Redesigning a minibinder against a bacterial protein

The target was a bacterial cysteinyl-tRNA ligase anticodon binding domain-containing protein.

Target sequence: MGQVLGLLPADYAELEEKGGGDLDALMQILIDIRNKLRKEKQFALADEIRDRLKQAGIELKDTPQGTEWKLV

Starting minibinder sequence: SSMLEQGLAALKILLKITKKYGLKEQKKKVEEIMKDRSKVSEEDAEKIAKSIRRIMTVVAIVIDFLLRLIRNQ

Structure prediction before any mutation:
């Protein structure tokens, strides 16, 4: 029961978790780029980043502590 | 300066991720799943492919905007 239907690399959650760390690194890079664009008042380009991420199923949330992201 | 250093560090990370999720590595991953298909459903395989596809889409976005930043300096 613990593993999905199999005993070995059939654990889908493990494969998604393994990719999740790489996605987190990519998102940090992209958020840093977006922050730089906003500091330079290039808001249209920063909005383009948000729009393209949303099309890829990723939503950004700007908070006072920084920009967060989640899968939608 | 420090912006250039940050750009180079980001590029290095991008290259590592791009190689990890390139077509050759993706093909190897699919072949491993197909070999042990009794433990992976079609639904699970589709979820894995969707996750990989999402990562590569984000890579393309990062590359596009990194290049725009470099060209605008």
């Amino acid at each position: 029961m613990g593993q999905v239907l199999g005993l070995l690399p059939a654990d889908y959650a493990e494969l998604e978790e393994k990719g999740g760390g790489d996605l987190d690194a990519l998102m940090q890079i992209l958020i840093d780029i977006r922050n730089k664009l906003r500091k330079e008042k290039q808001f249209a380009l920063a909005d383009e980043i948000r729009d393209r991420l949303k099309q890829a199923g990723i939503e950004l949330k700007d908070t006072p502590q920084g920009t967060e992201w989640k899968l939608v | 300066s420090s912006m250039l250093e940050q750009g180079l560090a980001a590029l290095k990370i991008l290259l590592k991720i791009t190689k990890k999720y390139g077509l050759k590595e993706q093909k190897k991953k699919v072949e491993e799943i197909m070999k042990d298909r009794s433990k992976v459903s079609e639904e699970d395989a589709e979820k894995i492919a969707k996750s990989i596809r999402r990562i590569m889409t984000v890579v393309a976005i990062v590359i596009d905007f990194l290049l725009r930043l470099i060209r605008n300096q």

Nothing here was measured: structures and binding effects alike were computational predictions.

The first step was V58L. With it, the binder likely ranked alongside the starting design, which remained the incumbent. Val58, on the binder's second helix, had rested against the target's Leu23 and Leu26. The longer leucine also reached target Met27 and Ile58, and the binder shifted, but the added nonpolar contact brought no predicted advantage.

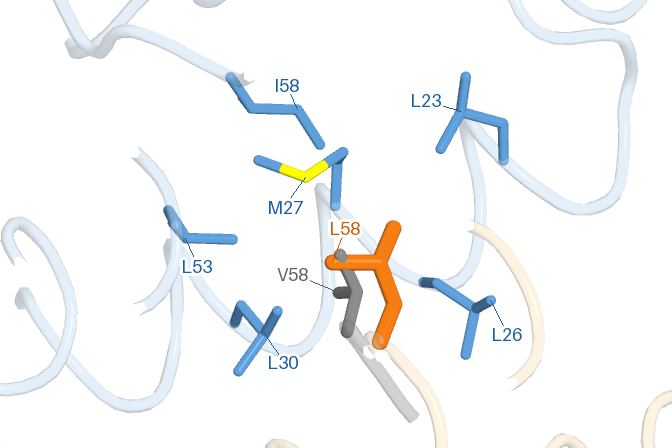
V58L beside target Leu23, Leu26, Met27 and Ile58, with the old side chain gray, the new one orange and target residues blue. Here and below, any dashes link polar atoms that lie close in one sampled model; the text follows the consensus of the predictions, so the two can differ.

Next came F65M, farther along that helix. Between the incumbent and this variant, neither was predicted to be the better binder. Phe65 had lain against target Leu45, Glu48, Ile49 and Arg52. In a shifted pose, methionine kept Glu48 and Ile49 and traded the others for target Ile33. Apparently a flexible hydrophobic chain could stand in for the ring, though Phe65 was retained.

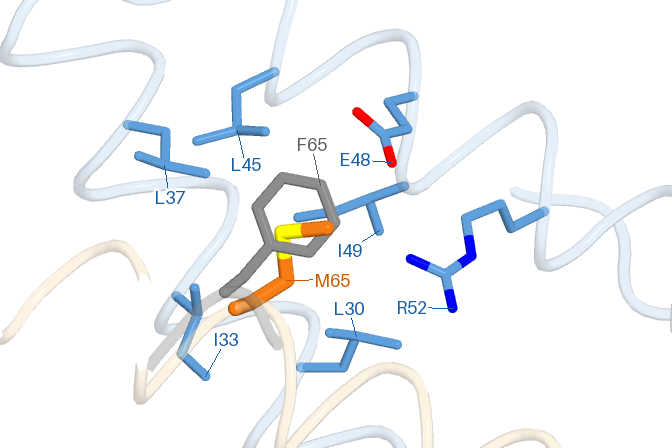
F65M with target Ile33, Leu45, Glu48, Ile49 and Arg52.

The third step combined D36E, V40L, I48P and I55T. The short version: likely worse binding, and the set was dropped. In the binder's loop, Glu36 now sat near the like-charged target Glu16. Proline may have disturbed the second helix, and threonine made position 55 more polar. The binder moved, its Ala10 and Ile13 leaving target Ile29, but no single replacement could be blamed.

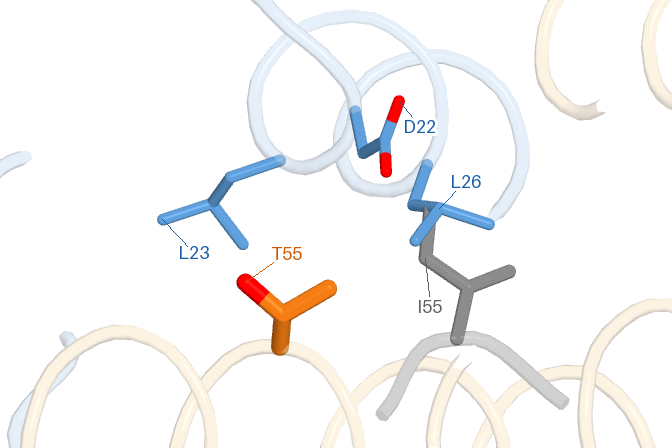
I55T near target Asp22, Leu23 and Leu26, with the old binder laid onto the new pose.

Applied to the second helix, S51Y was predicted to be neutral for binding. Serine had had no regular partner, whereas tyrosine reached target Leu15, and a shift brought binder Ile55 against target Leu23 and Leu26. Those extra contacts were not enough to displace the incumbent.

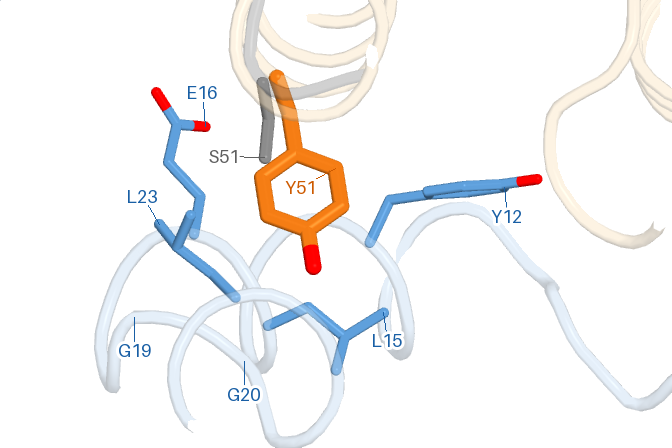
S51Y with target Tyr12, Leu15, Glu16 and Leu23.

Following I61M, the modelled complex was about equally stable, so the incumbent stayed. Ile61, on the second helix, had touched target Leu30 and Arg52. Methionine kept both and extended to Ile49 and Leu53, while binder Phe65 lost target Leu45. This largely hydrophobic site seemed to accept either side chain.

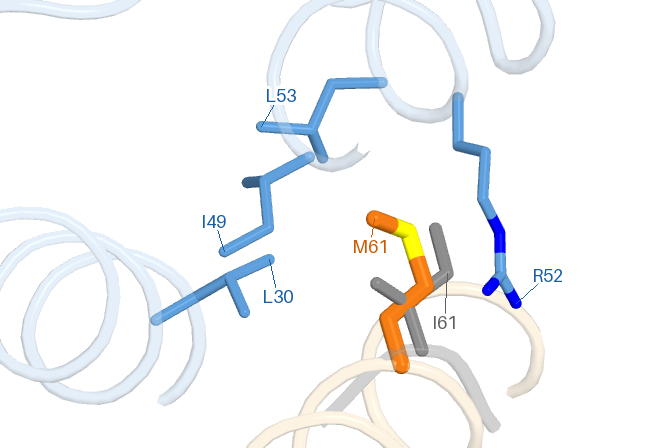
I61M among target Leu30, Ile49, Arg52 and Leu53.

Then came I61R at the same position. Put simply, it was predicted to make the binder stick far less tightly, and it was discarded. No reliable arrangement of the complex emerged, so there were no new contacts to read. Arginine would presumably have pushed a positive charge against the target's nonpolar Leu30 and positive Arg52.

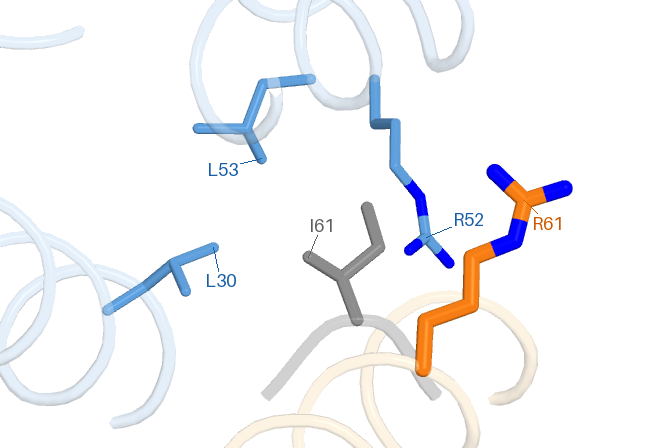
I61R near target Leu30, Arg52 and Leu53, with the variant laid onto the earlier design's pose.

With Y21L, on the first helix, the binder likely ranked far below the incumbent. Tyr21 had both leaned on target Asp22 and formed a hydrogen bond with it, while the leucine variant could not be placed with confidence. Leucine had no polar group to offer the aspartate, a plausible reason for the drop. The tyrosine stayed.

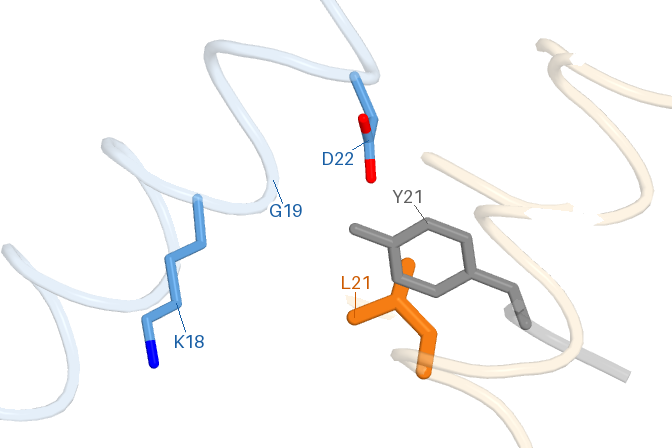
Y21L with target Lys18, Gly19 and Asp22.

The eighth step brought together L4I, A10L, I13K and L69V. Of the two designs, the incumbent was predicted to bind far better. Binder Ala10 and Ile13 had covered target Ile29, Leu69 had met target Ile33 and Lys36, and Leu4 had had no lasting contact. The variant's placement was uncertain. Added bulk and charge beside Ile29 were possible causes, as was the shorter reach of valine, but these could not be separated.

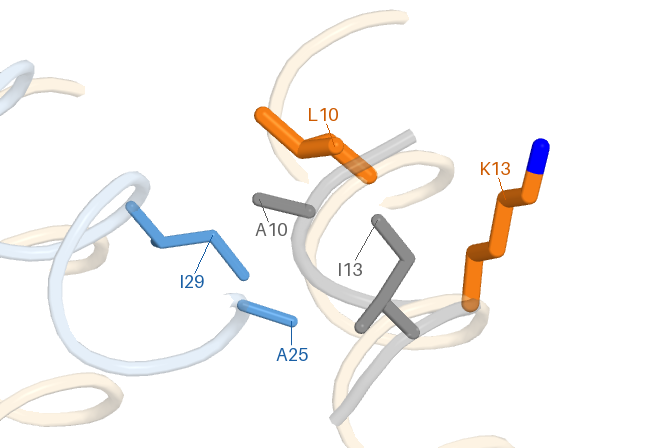
I13K and A10L near target Ala25 and Ile29, with the variant laid onto the earlier design's pose.

R54F, V62I, D64E and L69M all fell on the second helix. In short, binding was likely worse, and none was kept. Phe54 added target Leu23 and Met27 to arginine's partners, Ile58 and Leu71. Ile62 spread from target Leu30 to Leu26 and Ile29, and Glu64 preserved the salt bridge to target Arg52. But the pose changed, Met69 let go of target Ile33 and Lys36, and the first helix lost contacts too. Those losses may have outweighed the gains.

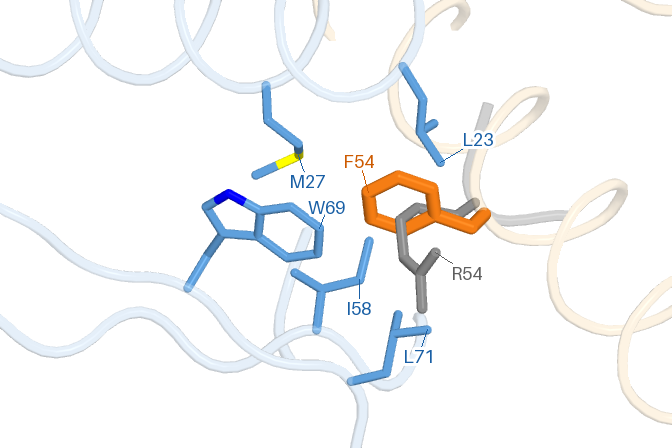
R54F with target Leu23, Met27, Ile58 and Leu71, the old binder laid onto the new pose.

V58W was predicted to be highly detrimental to binding and was set aside. Valine had fitted against target Leu23 and Leu26, whereas tryptophan left no trustworthy model of the complex. Since leucine had been tolerated here, the large, rigid ring system probably exceeded the available room.

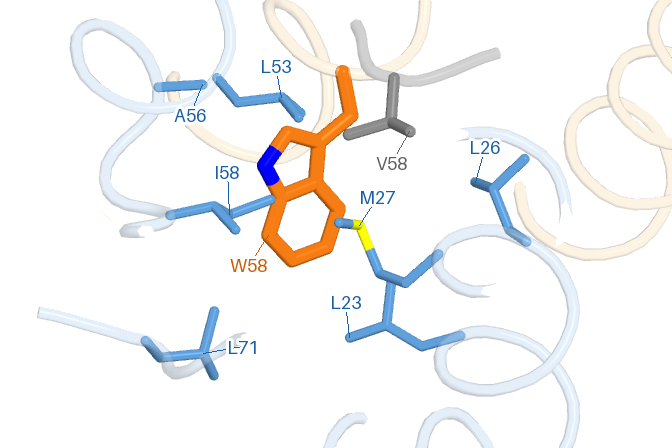
V58W among target Leu23, Leu26, Met27, Leu53 and Ile58.

Following I33R, on the binder's first helix, the complex was predicted to be more stable, and this variant became the incumbent. Neither isoleucine nor arginine held a steady contact with the target, so the interface did not explain the gain. A charged side chain may simply have suited that spot on the binder better.

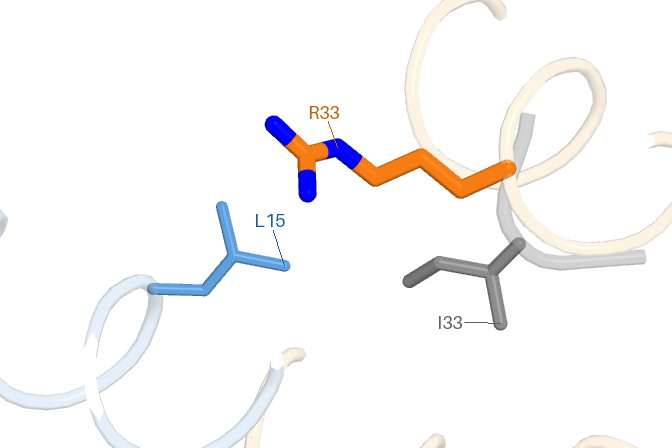
The binder's I33R replacement with target Leu15.

Q6A, near the start of the first helix, was expected to leave the binder sticking much as before. Neither glutamine nor alanine engaged the target consistently in these models, which fitted the outcome. Gln6 was retained.

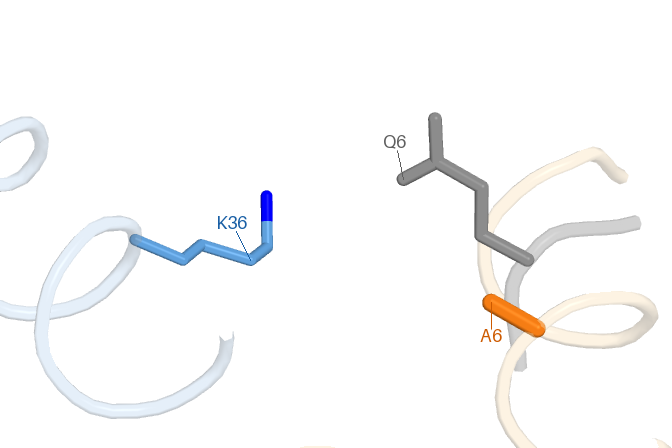
Q6A with target Lys36.

With R37L, V40S, I55T and I61L together, the binder likely ranked below the incumbent, and the set was dropped. Loop positions 37 and 40 had no persistent partners before or after. Ile55 had touched target Gly19, while threonine only grazed Leu26. Leu61 kept target Leu30 and Arg52 and added Leu53. Both sets containing I55T had now fared worse, but neither isolated its effect.

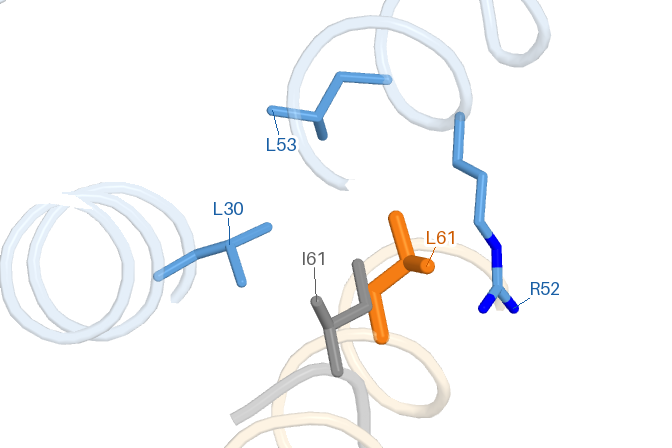
I61L beside target Leu30, Arg52 and Leu53.

The next step was K24R, on the first helix. Neither the variant nor the incumbent was the better predicted binder, so lysine stayed. The replacement conserved the positive charge, and neither side chain settled against the target.

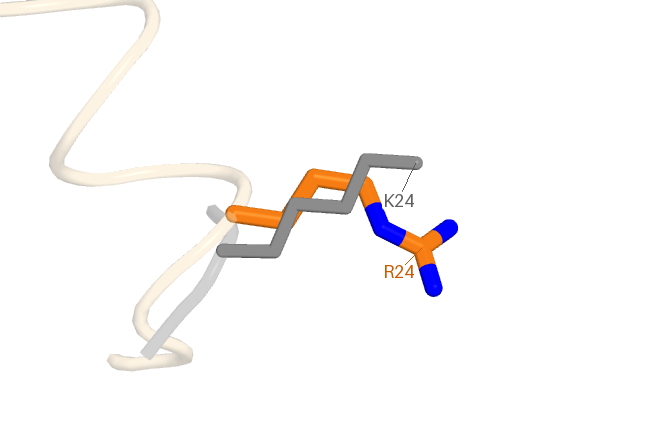
K24R, with no target residue close enough to be drawn.

Then came L8K, Q26R, V58I and V62A. The short version: likely better binding, and all four passed into the new incumbent. Lys8 and Arg26, on the first helix, stayed out of the interface like their predecessors. Binder Ile58 kept target Leu26 and exchanged Leu23 for the target's own Ile58, while Ala62 kept target Leu30 but released Ile29.

Elsewhere, binder Leu14 took up target Ile29, Ile55 settled on target Leu23 and Leu26, and Arg54 lost target Ile58. Enlarging one side chain while shrinking another a helical turn away may have improved the fit, but the credit belonged to the whole set.

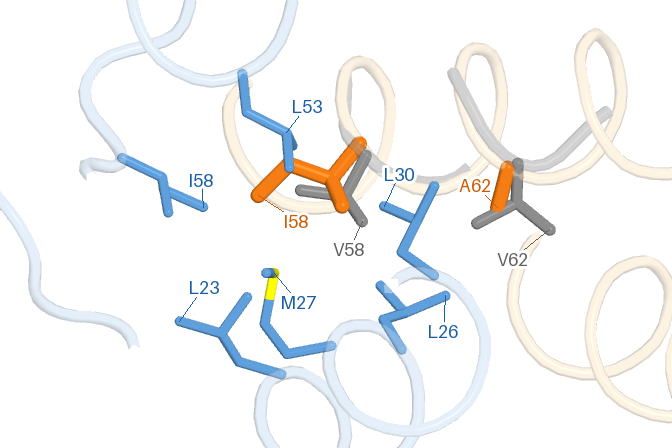
V58I and V62A with target Leu23, Leu26, Leu30 and Ile58, the old binder laid onto the new pose.

Applied to this binder, M3E, T57F, I61Y and D64E were predicted to be strongly detrimental to binding and were not kept. Beforehand, Met3 had had no stable partner, Thr57 had brushed target Ala56, and Ile61 and Asp64 had both engaged target Arg52. Afterward, no dependable pose was found. The aromatic rings at 57 and 61 might have crowded the interface, though neither was tested alone.

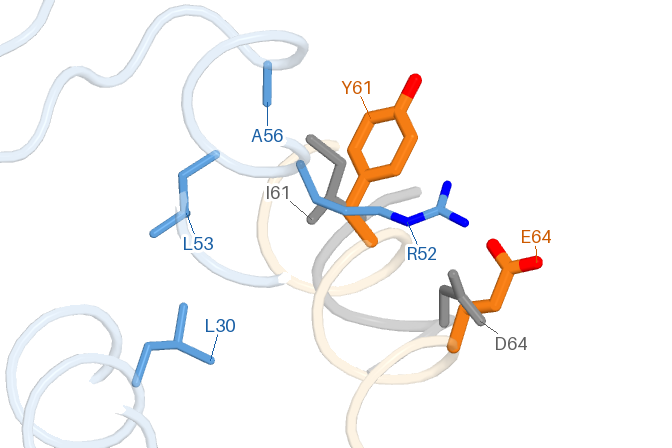
I61Y and D64E near target Leu30, Arg52, Leu53 and Ala56.

Following K28R, the computed complex was more stable, and the variant took over as incumbent. This first-helix position carried a positive charge and lacked a regular target partner both before and after. The contacts offered no explanation for the improvement.

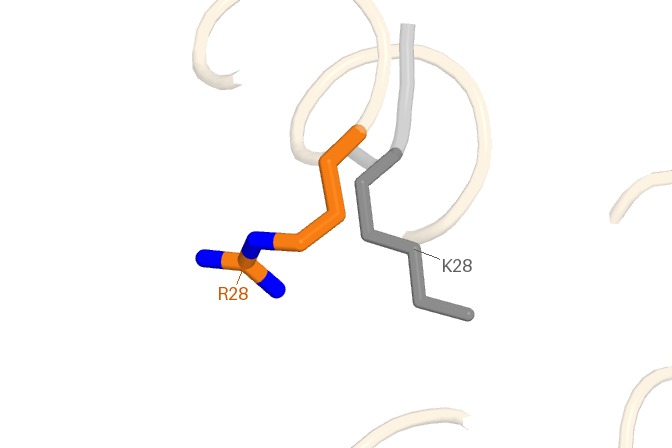
K28R, with no target residue near enough to be shown.

K24R was then tried on this new background. Put simply, the binder was predicted to stick about as tightly as before. This time arginine formed a salt bridge with target Glu14, where lysine had made no lasting contact. Exposed salt bridges often contribute little because water competes for both charges, which may have applied here. The incumbent stayed.

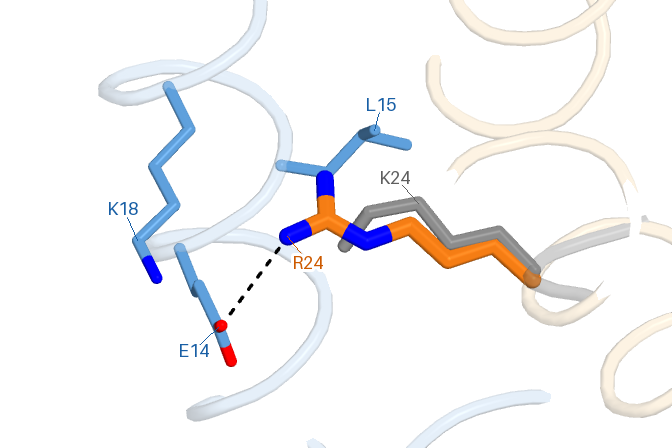
K24R with target Glu14, Leu15 and Lys18, the old binder laid onto the new pose.

With Y21F, the design likely ranked far below the incumbent as a binder. Phenylalanine still lay against target Asp22, but the hydrogen bond was gone, and binder Ile55 lost target Leu26. Only a hydroxyl group had been removed. Together with Y21L, this suggested that the hydrogen bond was central to tyrosine's value here.

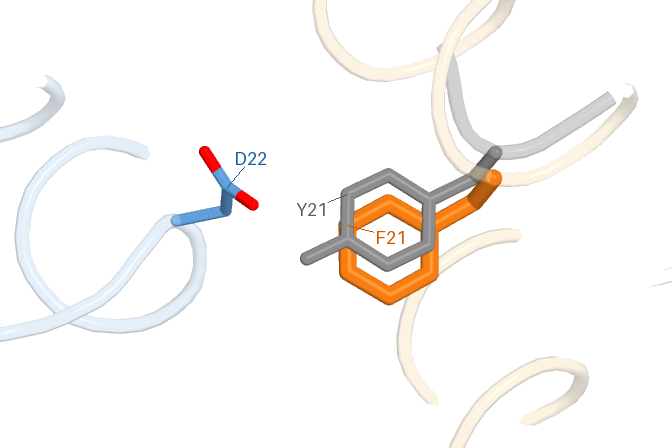
Y21F beside target Asp22.

The best design overall was therefore the one reached with K28R. It carried L8K, Q26R, K28R, I33R, V58I and V62A, ranked far above the start in predicted binding, and had a confidently modelled interface.

Final sequence: SSMLEQGKAALKILLKITKKYGLKERKRKVEERMKDRSKVSEEDAEKIAKSIRRIMTIVAIAIDFLLRLIRNQ

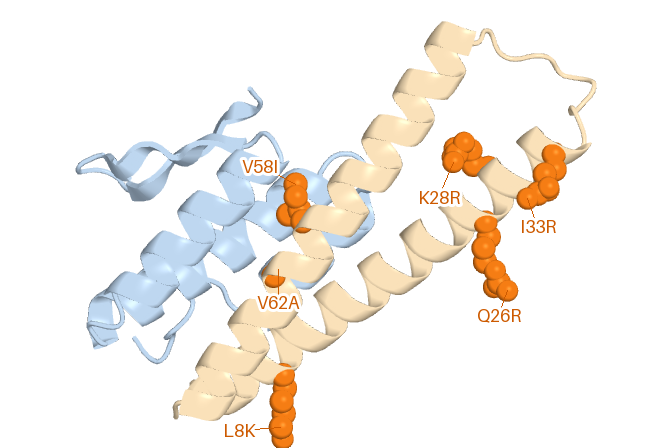
The whole final complex, with the target pale blue, the binder pale orange and side chains that differ from the start as orange spheres.

So what did this target want from a binder? The predictions favored a hydrophobic face laid along the target's Leu23, Leu26, Ile29, Leu30, Ile33 and Ile49. The binder supplied it through Ile55, Ile58, Val59, Ile61, Ala62, Phe65, Leu66 and Leu69 on the second helix, supported by Ile13, Leu14 and Ile17 on the first. Medium-sized nonpolar side chains suited 58 and 61, a small one at 62 worked alongside isoleucine at 58, and 65 accepted phenylalanine or methionine.

Around that face, the models favored polar partners, most clearly binder Tyr21 with its hydrogen bond to target Asp22. Binder Lys20, Asp64 and Arg68 formed salt bridges with target Asp22, Arg52 and Glu48, respectively, although none was tested alone. In the final model, binder Gln6 also hydrogen-bonded to the backbone at the target's amino terminus, despite seeming dispensable earlier. Away from the interface, arginine was favored at binder positions 28 and 33, for reasons that remained unclear.

The predictions argued against losing the hydroxyl at binder position 21, putting a positive charge at 61, or placing something as large as tryptophan at 58. More tentatively, since the evidence came from combined replacements, they disfavored threonine at 55, proline within the second helix, and bulk or charge at 10 and 13. Extra contacts alone often left predicted binding unchanged, and the favored designs kept a well-fitted nonpolar face with its hydrogen bond to target Asp22 intact.